Antibody variants against bovine STARD5

The target was StAR-related lipid transfer protein 5 (STARD5) from Bos taurus: MDLATAAQVSEAVAEKMLQYRRDKSGWKICREGNGVSVSWRPSVEFPGNLYKGEGIVNGTPEQVWDCVKPLAGTLRAQWDENVNSFEIIESLTDTLLFSRTTTPSAVMKLISPRDFVDLILVRTYEDGTISSNAANVEHPSCPPNPAYVRGFNHPCGCFCEPLPGEPNKTSLVTFFQTDLSGYLPQSVVDSFFPRSMAGFYANLEKAVKKFFG

The starting antibody Fv, numbered sequentially along each chain, was: VH: QVQLQESGPGLVRPSQTLSLTCTVSGYSISSGYSWSWVRQPPGRGLEWIGQIYYRGSTTYNPSLKSRVTMLRDTSKNQFSLRLSSVTAADTAVYYCARLTVTFWGTVYFDYWGQGSLVTVSS VL: DIQMTQSPSSLSASVGDRVTITCRASQDISNYLNWYQQKPGKAPKLLIYRASSLESGVPSRFSGSGSGTDFTFTISSLQPEDIATYYCQQTWSVPYTFGQGTKVEIK

In silico complex, binder last:
Amino acid sequence: MDLATAAQVSEAVAEKMLQYRRDKSGWKICREGNGVSVSWRPSVEFPGNLYKGEGIVNGTPEQVWDCVKPLAGTLRAQWDENVNSFEIIESLTDTLLFSRTTTPSAVMKLISPRDFVDLILVRTYEDGTISSNAANVEHPSCPPNPAYVRGFNHPCGCFCEPLPGEPNKTSLVTFFQTDLSGYLPQSVVDSFFPRSMAGFYANLEKAVKKFFG
Amino acid sequence: QVQLQESGPGLVRPSQTLSLTCTVSGYSISSGYSWSWVRQPPGRGLEWIGQIYYRGSTTYNPSLKSRVTMLRDTSKNQFSLRLSSVTAADTAVYYCARLTVTFWGTVYFDYWGQGSLVTVSS
Amino acid sequence: DIQMTQSPSSLSASVGDRVTITCRASQDISNYLNWYQQKPGKAPKLLIYRASSLESGVPSRFSGSGSGTDFTFTISSLQPEDIATYYCQQTWSVPYTFGQGTKVEIK
């Protein structure tokens, strides 16, 4: 995929992410506590759910971003228990790239390891917000690998937002709509994502302290 | 229902500029998609000329880039093709078409105009 | 530019026959390949996108397969209304190039 085509694809993803961020209706809370909420709605992209995580992280926007960014030099795989590896396959620009992410098994091995091939765009905003915007693509360097079930990310990512007047806190809004593929009970899938998203925020808080405290 | 219709002169003299307009109904060209020109010389295959993204940026076929300008008039819901310095090799049926780009990188033309034959002749 | 080579350039078959058209890309394009049908005097019509996905409203006798550089389009049982020229198109990178076309006729 060349830069011109990838730019159009990634802009479509980023615009969808903004729509999710701005739409305040239709969300149902499924998990709440410790300053974090997880809510959901039916996905329009596939027969599954779109999840939103919302929480405030004790750390500067730059520190939080270094822990979550889907870019070179990320700390993400060092602390996120749902990310076994993150590999940059091809960089088109500093902020537009192809990645392969692998996940460990989960839910007592009911969910076998997955890999994901995504096109990723990082966007910055005038208020200092940084967003990551990702969705599944094919790449010739990443054919299906029998060691993994190939997953499928529909538009997903995060908004890493400064809080006015609070330079040592960050608002992090996350969106996930992931087709794990394969034959999985719906009840397992429906419990996995909210639990994992809540755990992500708890582990991120610890990671920010570990790396920057 | 989305419809595209080409309009413009059917005859252009060599060395002059070919100009075509596509009028779109049933969808605003500033609201989504990319808006494209594709041509087909008589008895030959299809050639993508270029496109305007709904946010205004353009992408052109490198083989034509030095001679191609595409513009839009959002108030009239129209987009246009200007091809300069034409020769007989530019004789073709010219189609306007809507280009869909999906989140996972699928790109295709879903709506086409009827086509307009433009002949380049003395 | 990515070159798309279709084969054959034309074919003639009987109603009910299985028709196969191939398309080869000059480089690996994964599955970013479309198939269009063009009837005489008409604009092309999308049949298949992303190598194997059937566009809404397209009859199930049409199918596509392949990945990488080699792609196949099949009409499982040729019908009289399938007289047309068929084009493959890659959309991995600009310019979005088309194959030369395959003209399908009834014997």

Every structure and every verdict on binding here came from computation, not from measurement.

The first variant carried light-chain S30Y, in CDR-L1, and was predicted to be damaging. The serine had only grazed E138, H139 and P140, in a loop of the target. With tyrosine, the model could not place the antibody reliably, so there were no new contacts to interpret. A large ring may have been hard to fit so close to that loop. The starting design remained the parent, meaning the best design so far and the basis for the next variant.

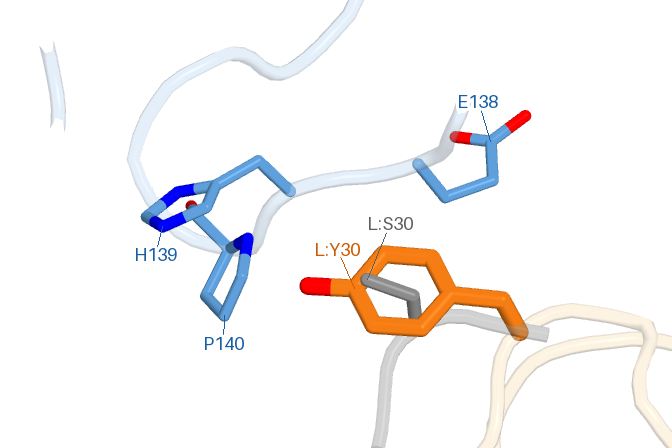
Light-chain S30Y is shown with target E138, H139 and P140, with the old side chain in gray, the new one in orange and the target residues in blue. Each close-up shows one of several predicted models, with close polar atoms joined by dashes; some don't hold up in repeat predictions, and the text doesn't count them.

With light-chain V94N, in CDR-L3, the modelled interface deteriorated sharply. Valine had rested against target D2 and hydrogen-bonded to it through the backbone, whereas the asparagine variant had no dependable pose. Asparagine can form hydrogen bonds, but it lacks valine's branch at the beta carbon, which may have helped to shape this part of the loop. The mutation was dropped.

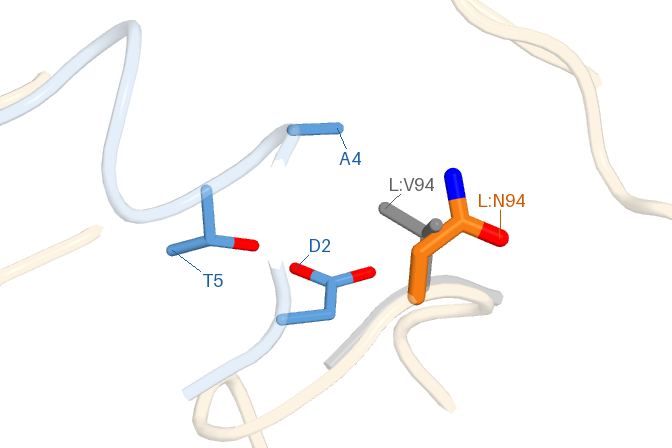
Light-chain V94N is shown with target D2, A4 and T5.

At the same position, light-chain V94T was predicted to be strongly advantageous. Threonine preserved the packing and the backbone hydrogen bond to target D2, and added a hydrogen bond from its side chain. Nearby, light-chain S93 gained a hydrogen bond to the D2 backbone, while light-chain W92 lost its own. Threonine is branched like valine but carries a hydroxyl, so it probably offered the aspartate a polar partner without the change of shape that asparagine brought. This variant became the parent.

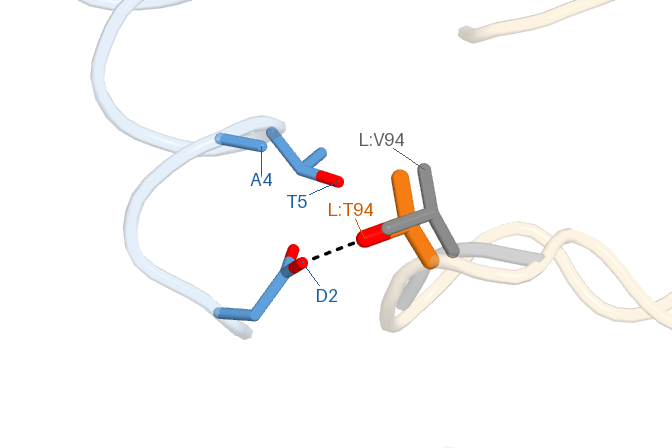
Light-chain V94T is shown with target D2, A4 and T5.

Light-chain Y96H, also in CDR-L3, made the antibody much less likely to bind, by the model. The tyrosine had formed a hydrogen bond with T5, on the target's N-terminal helix. The shorter histidine might have failed to span that distance, although the modelled complex was too uncertain to show this. The parent was kept.

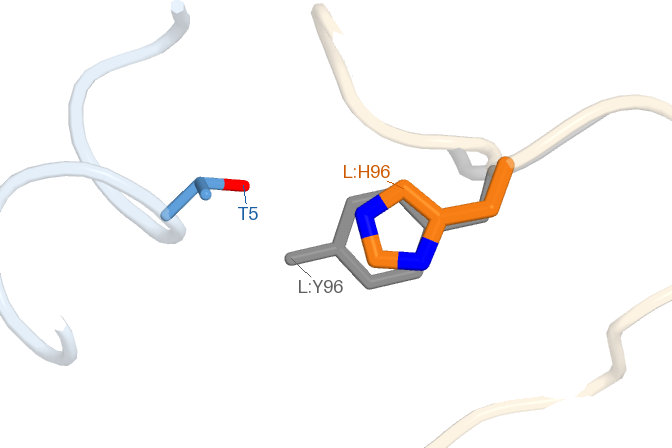
Light-chain Y96H is shown with target T5.

For heavy-chain V101K, in CDR-H3, the predicted effect was strongly negative. Valine had lain against Q8 and V9 of the target helix, and no trustworthy arrangement emerged with lysine. A plausible reading was that a long, charged side chain fitted poorly where a compact, nonpolar one had met the helix. Valine stayed.

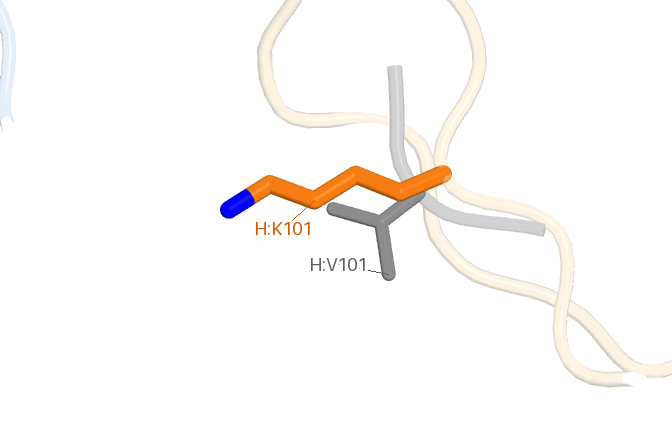
Heavy-chain V101K is shown with the old binder laid onto the new pose and no target residue close enough to be drawn.

Heavy-chain R55Y, in CDR-H2, was predicted to be severely damaging. Arginine had formed salt bridges with target E11 and E15, despite lying near the positive charge of target R123. The model did not settle on a binding mode for the variant. A neutral tyrosine could not make salt bridges, and their loss presumably outweighed any relief from repulsion. The parent was unchanged.

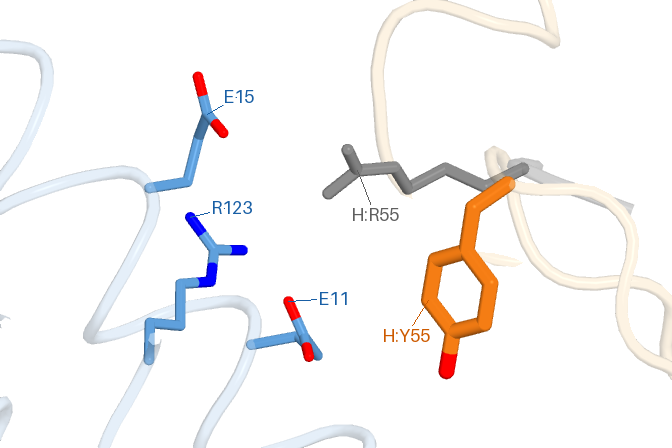
Heavy-chain R55Y is shown with target E11, E15 and R123.

Heavy-chain F103G, in CDR-H3, was predicted to be tolerated, leaving the variant about level with the parent. The phenylalanine had packed against target A12, V13, K16, E45 and P155, while glycine made no consistent contact. Elsewhere, heavy-chain V101 gained packing with target A12, and light-chain Y96 with target T5. These gains may have compensated in part, but the contacts did not fully explain why so large a side chain was dispensable. With no gain, the mutation was not carried forward.

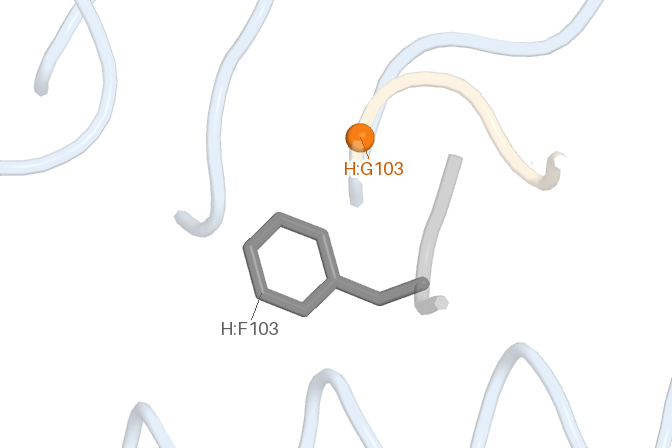
Heavy-chain F103G is shown with the old binder laid onto the new pose and no target residue close enough to be drawn.

With heavy-chain W104Y, next along the loop, the modelled interface improved greatly. In the parent, tryptophan had only brushed target E45 and N136. Tyrosine lay against target A135, N136, F152, H154 and P155, and formed a hydrogen bond with H154. The smaller ring apparently settled into this patch more closely than the bulky indole, while still offering a polar group to the histidine. This variant became the parent, now carrying heavy-chain Y104 alongside light-chain T94.

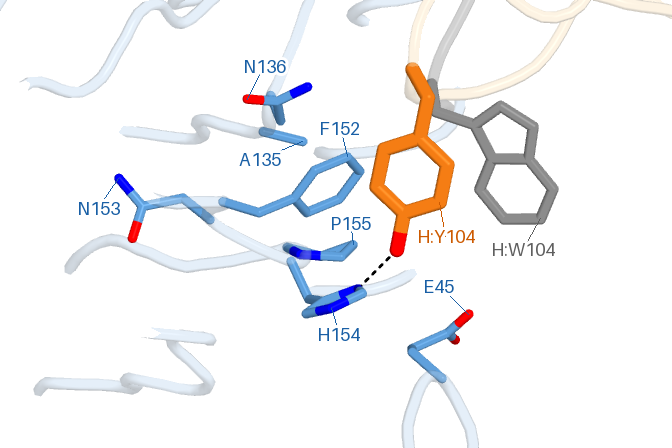
Heavy-chain W104Y is shown with target E45, A135, N136, F152, N153, H154 and P155.

The next variant combined light-chain N31G, in CDR-L1, with light-chain Y96H, and the predicted effect was roughly neutral. Asparagine had packed against target E138. Glycine instead hydrogen-bonded to E138 through its backbone, and light-chain R50 gained packing and a salt bridge with the same glutamate. Meanwhile, H96 lost the tyrosine's hydrogen bond and scarcely reached target T5. Since Y96H alone had been very damaging in the model, gains at E138 may have offset a loss at T5, though the parent had also changed since then. The pair was not adopted.

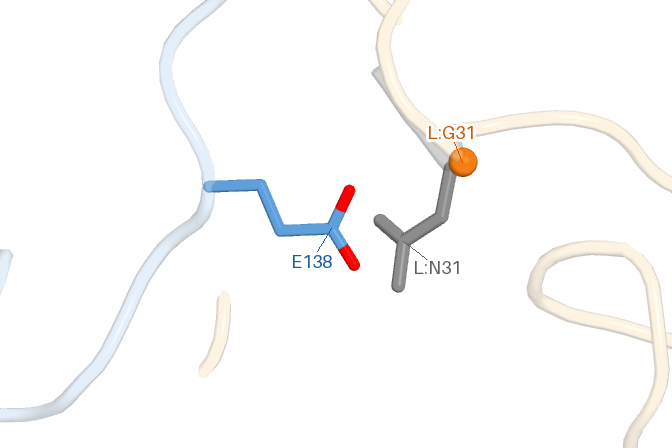
Light-chain N31G is shown with target E138.

Together, heavy-chain V101Q and T102W made binding far less likely, by the model. In the parent, V101 had packed against target Q8, and T102 had made only glancing contact with target V9 and A12. The variant could not be positioned with confidence. Both mutations added bulk beside the helix, so crowding was a reasonable suspicion, but neither could be blamed individually. Both were discarded.

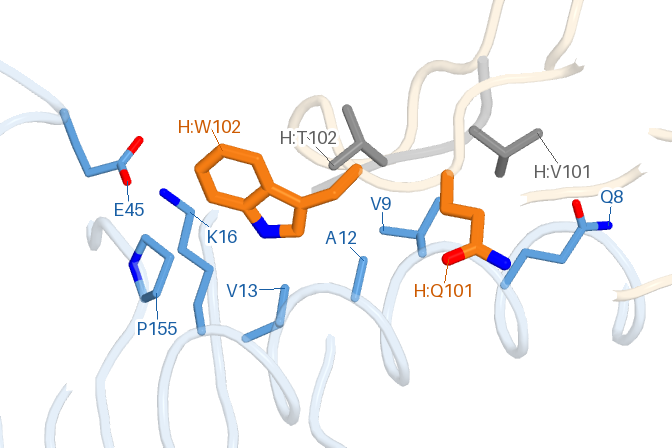
Heavy-chain V101Q and T102W are shown with target Q8, V9, A12, V13, K16, E45 and P155.

Light-chain N31G on its own was predicted to be slightly advantageous. Again, a backbone hydrogen bond to target E138 replaced the asparagine's packing, and light-chain R50, in CDR-L2, met E138 in a salt bridge. Removing the side chain probably gave the glutamate room to reach these partners. Comparison with the earlier pair suggested that Y96H had cancelled this small benefit, a much milder cost than it had shown alone. The N31G variant became the parent.

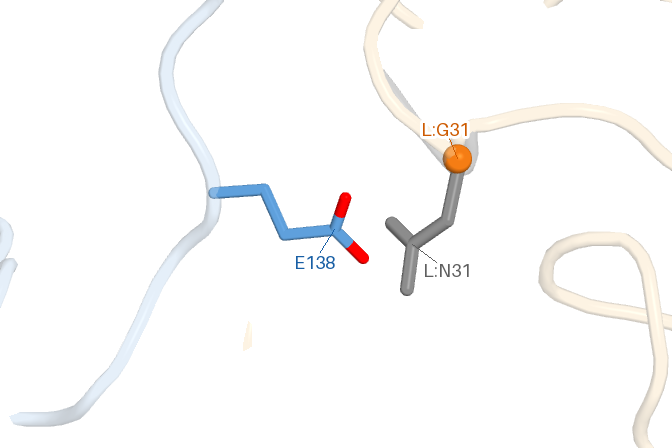
Light-chain N31G is shown with target E138.

Heavy-chain R55K left the predicted likelihood of binding about the same. Lysine retained the salt bridge to target E11, lost the one to E15, and lay near the like charge of target R123. Set beside the tyrosine variant, this suggested that a positive charge able to reach E11 mattered more than arginine itself. The parent kept its arginine.

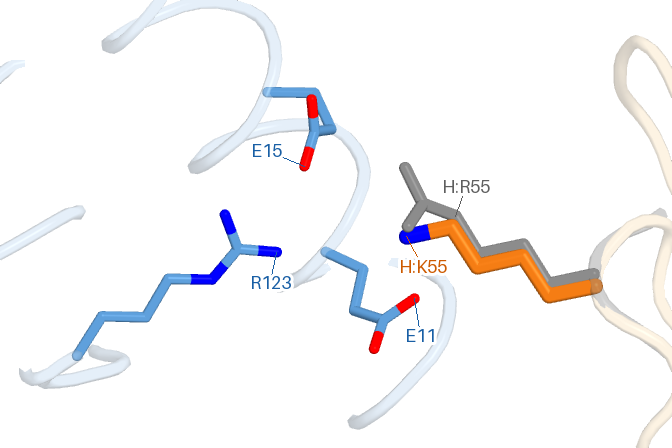
Heavy-chain R55K is shown with target E11, E15 and R123.

The predicted effect of light-chain S93L, in CDR-L3, was negative. Serine had touched target D2 and hydrogen-bonded to its backbone, whereas leucine packed against M1 and D2 without that bond. Light-chain S30 gained a hydrogen bond to target E138 and packing with P140, and light-chain W92 gained a backbone hydrogen bond with target M1. However, heavy-chain S34 and V101 lost their contacts with target Q8, and heavy-chain R55 lost its salt bridge to E15. The larger side chain may have shifted the antibody in favor of the light chain at the heavy chain's expense. Serine was retained.

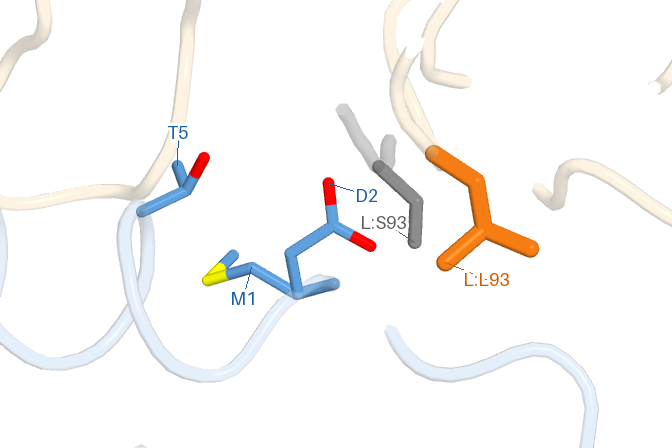
Light-chain S93L is shown with target M1, D2 and T5.

When heavy-chain Y53H, in CDR-H2, was combined with heavy-chain T102L, the modelled interface deteriorated. Histidine preserved the tyrosine's packing with target Q8 and its hydrogen bond to E11. Leucine skimmed target V9 and A12, much as threonine had skimmed V9. Heavy-chain Y54 gained packing and a hydrogen bond with target E11, and light-chain Y96 gained packing with T5, but light-chain R50 lost its packing and salt bridge with target E138. That distant loss may have contributed, although the local contacts gave no clear explanation and the effects of the two mutations could not be separated. Neither was kept.

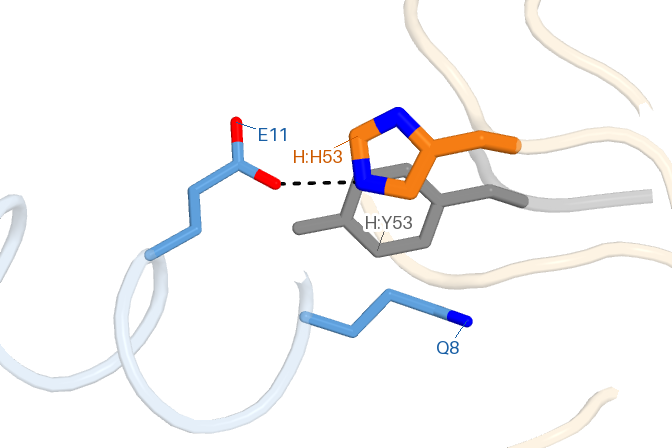
Heavy-chain Y53H is shown with target Q8 and E11.

The best design overall carried light-chain V94T, heavy-chain W104Y and light-chain N31G. Its interface was confidently modelled, and it was predicted to be far more likely to bind than the starting design.

Its sequence was: VH: QVQLQESGPGLVRPSQTLSLTCTVSGYSISSGYSWSWVRQPPGRGLEWIGQIYYRGSTTYNPSLKSRVTMLRDTSKNQFSLRLSSVTAADTAVYYCARLTVTFYGTVYFDYWGQGSLVTVSS VL: DIQMTQSPSSLSASVGDRVTITCRASQDISGYLNWYQQKPGKAPKLLIYRASSLESGVPSRFSGSGSGTDFTFTISSLQPEDIATYYCQQTWSTPYTFGQGTKVEIK

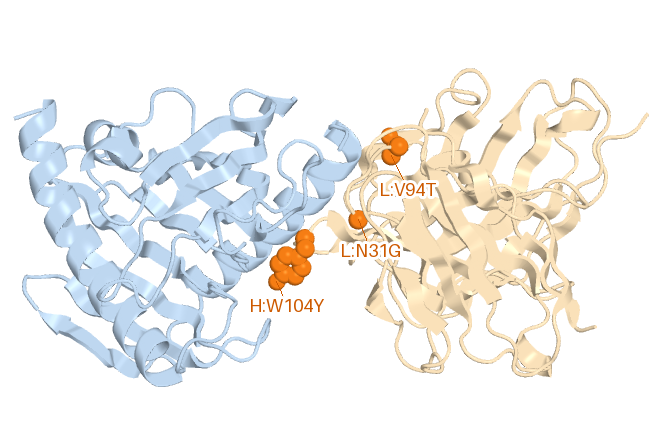
The whole final complex is shown with the target in pale blue, the binder in pale orange and the side chains that differ from the start as orange spheres.

Taken together, the predictions favored a binder that held both the target's N-terminal region and the neighboring surface around E138 and H154. The large gains came from a small, branched hydroxyl side chain at light-chain 94, facing target D2, and from tyrosine at heavy-chain 104, facing target H154 and its surroundings. Along the N-terminus and helix, the model preferred light-chain S93 and Y96 for hydrogen bonds to target D2 and T5, compact heavy-chain V101 against Q8 and V9, and a positive charge at heavy-chain 55 near E11 and E15. Heavy-chain S34 and Y53 also held the helix, while light-chain Y32 and W92 linked target M1 with the loop from E138 to P140. At E138, glycine at light-chain 31, accompanied by a salt bridge from light-chain R50, offered a slight further advantage.

The predictions disfavored bulky replacements for the serines at light-chain 30 and 93, asparagine at light-chain 94, histidine at light-chain 96, lysine at heavy-chain 101 and a neutral ring at heavy-chain 55. Both paired changes that enlarged heavy-chain 102 also fared poorly. Heavy-chain F103, despite its broad contact, could be reduced to glycine at little predicted cost. In the model, this target rewarded close fit and well-placed polar groups more than side-chain size.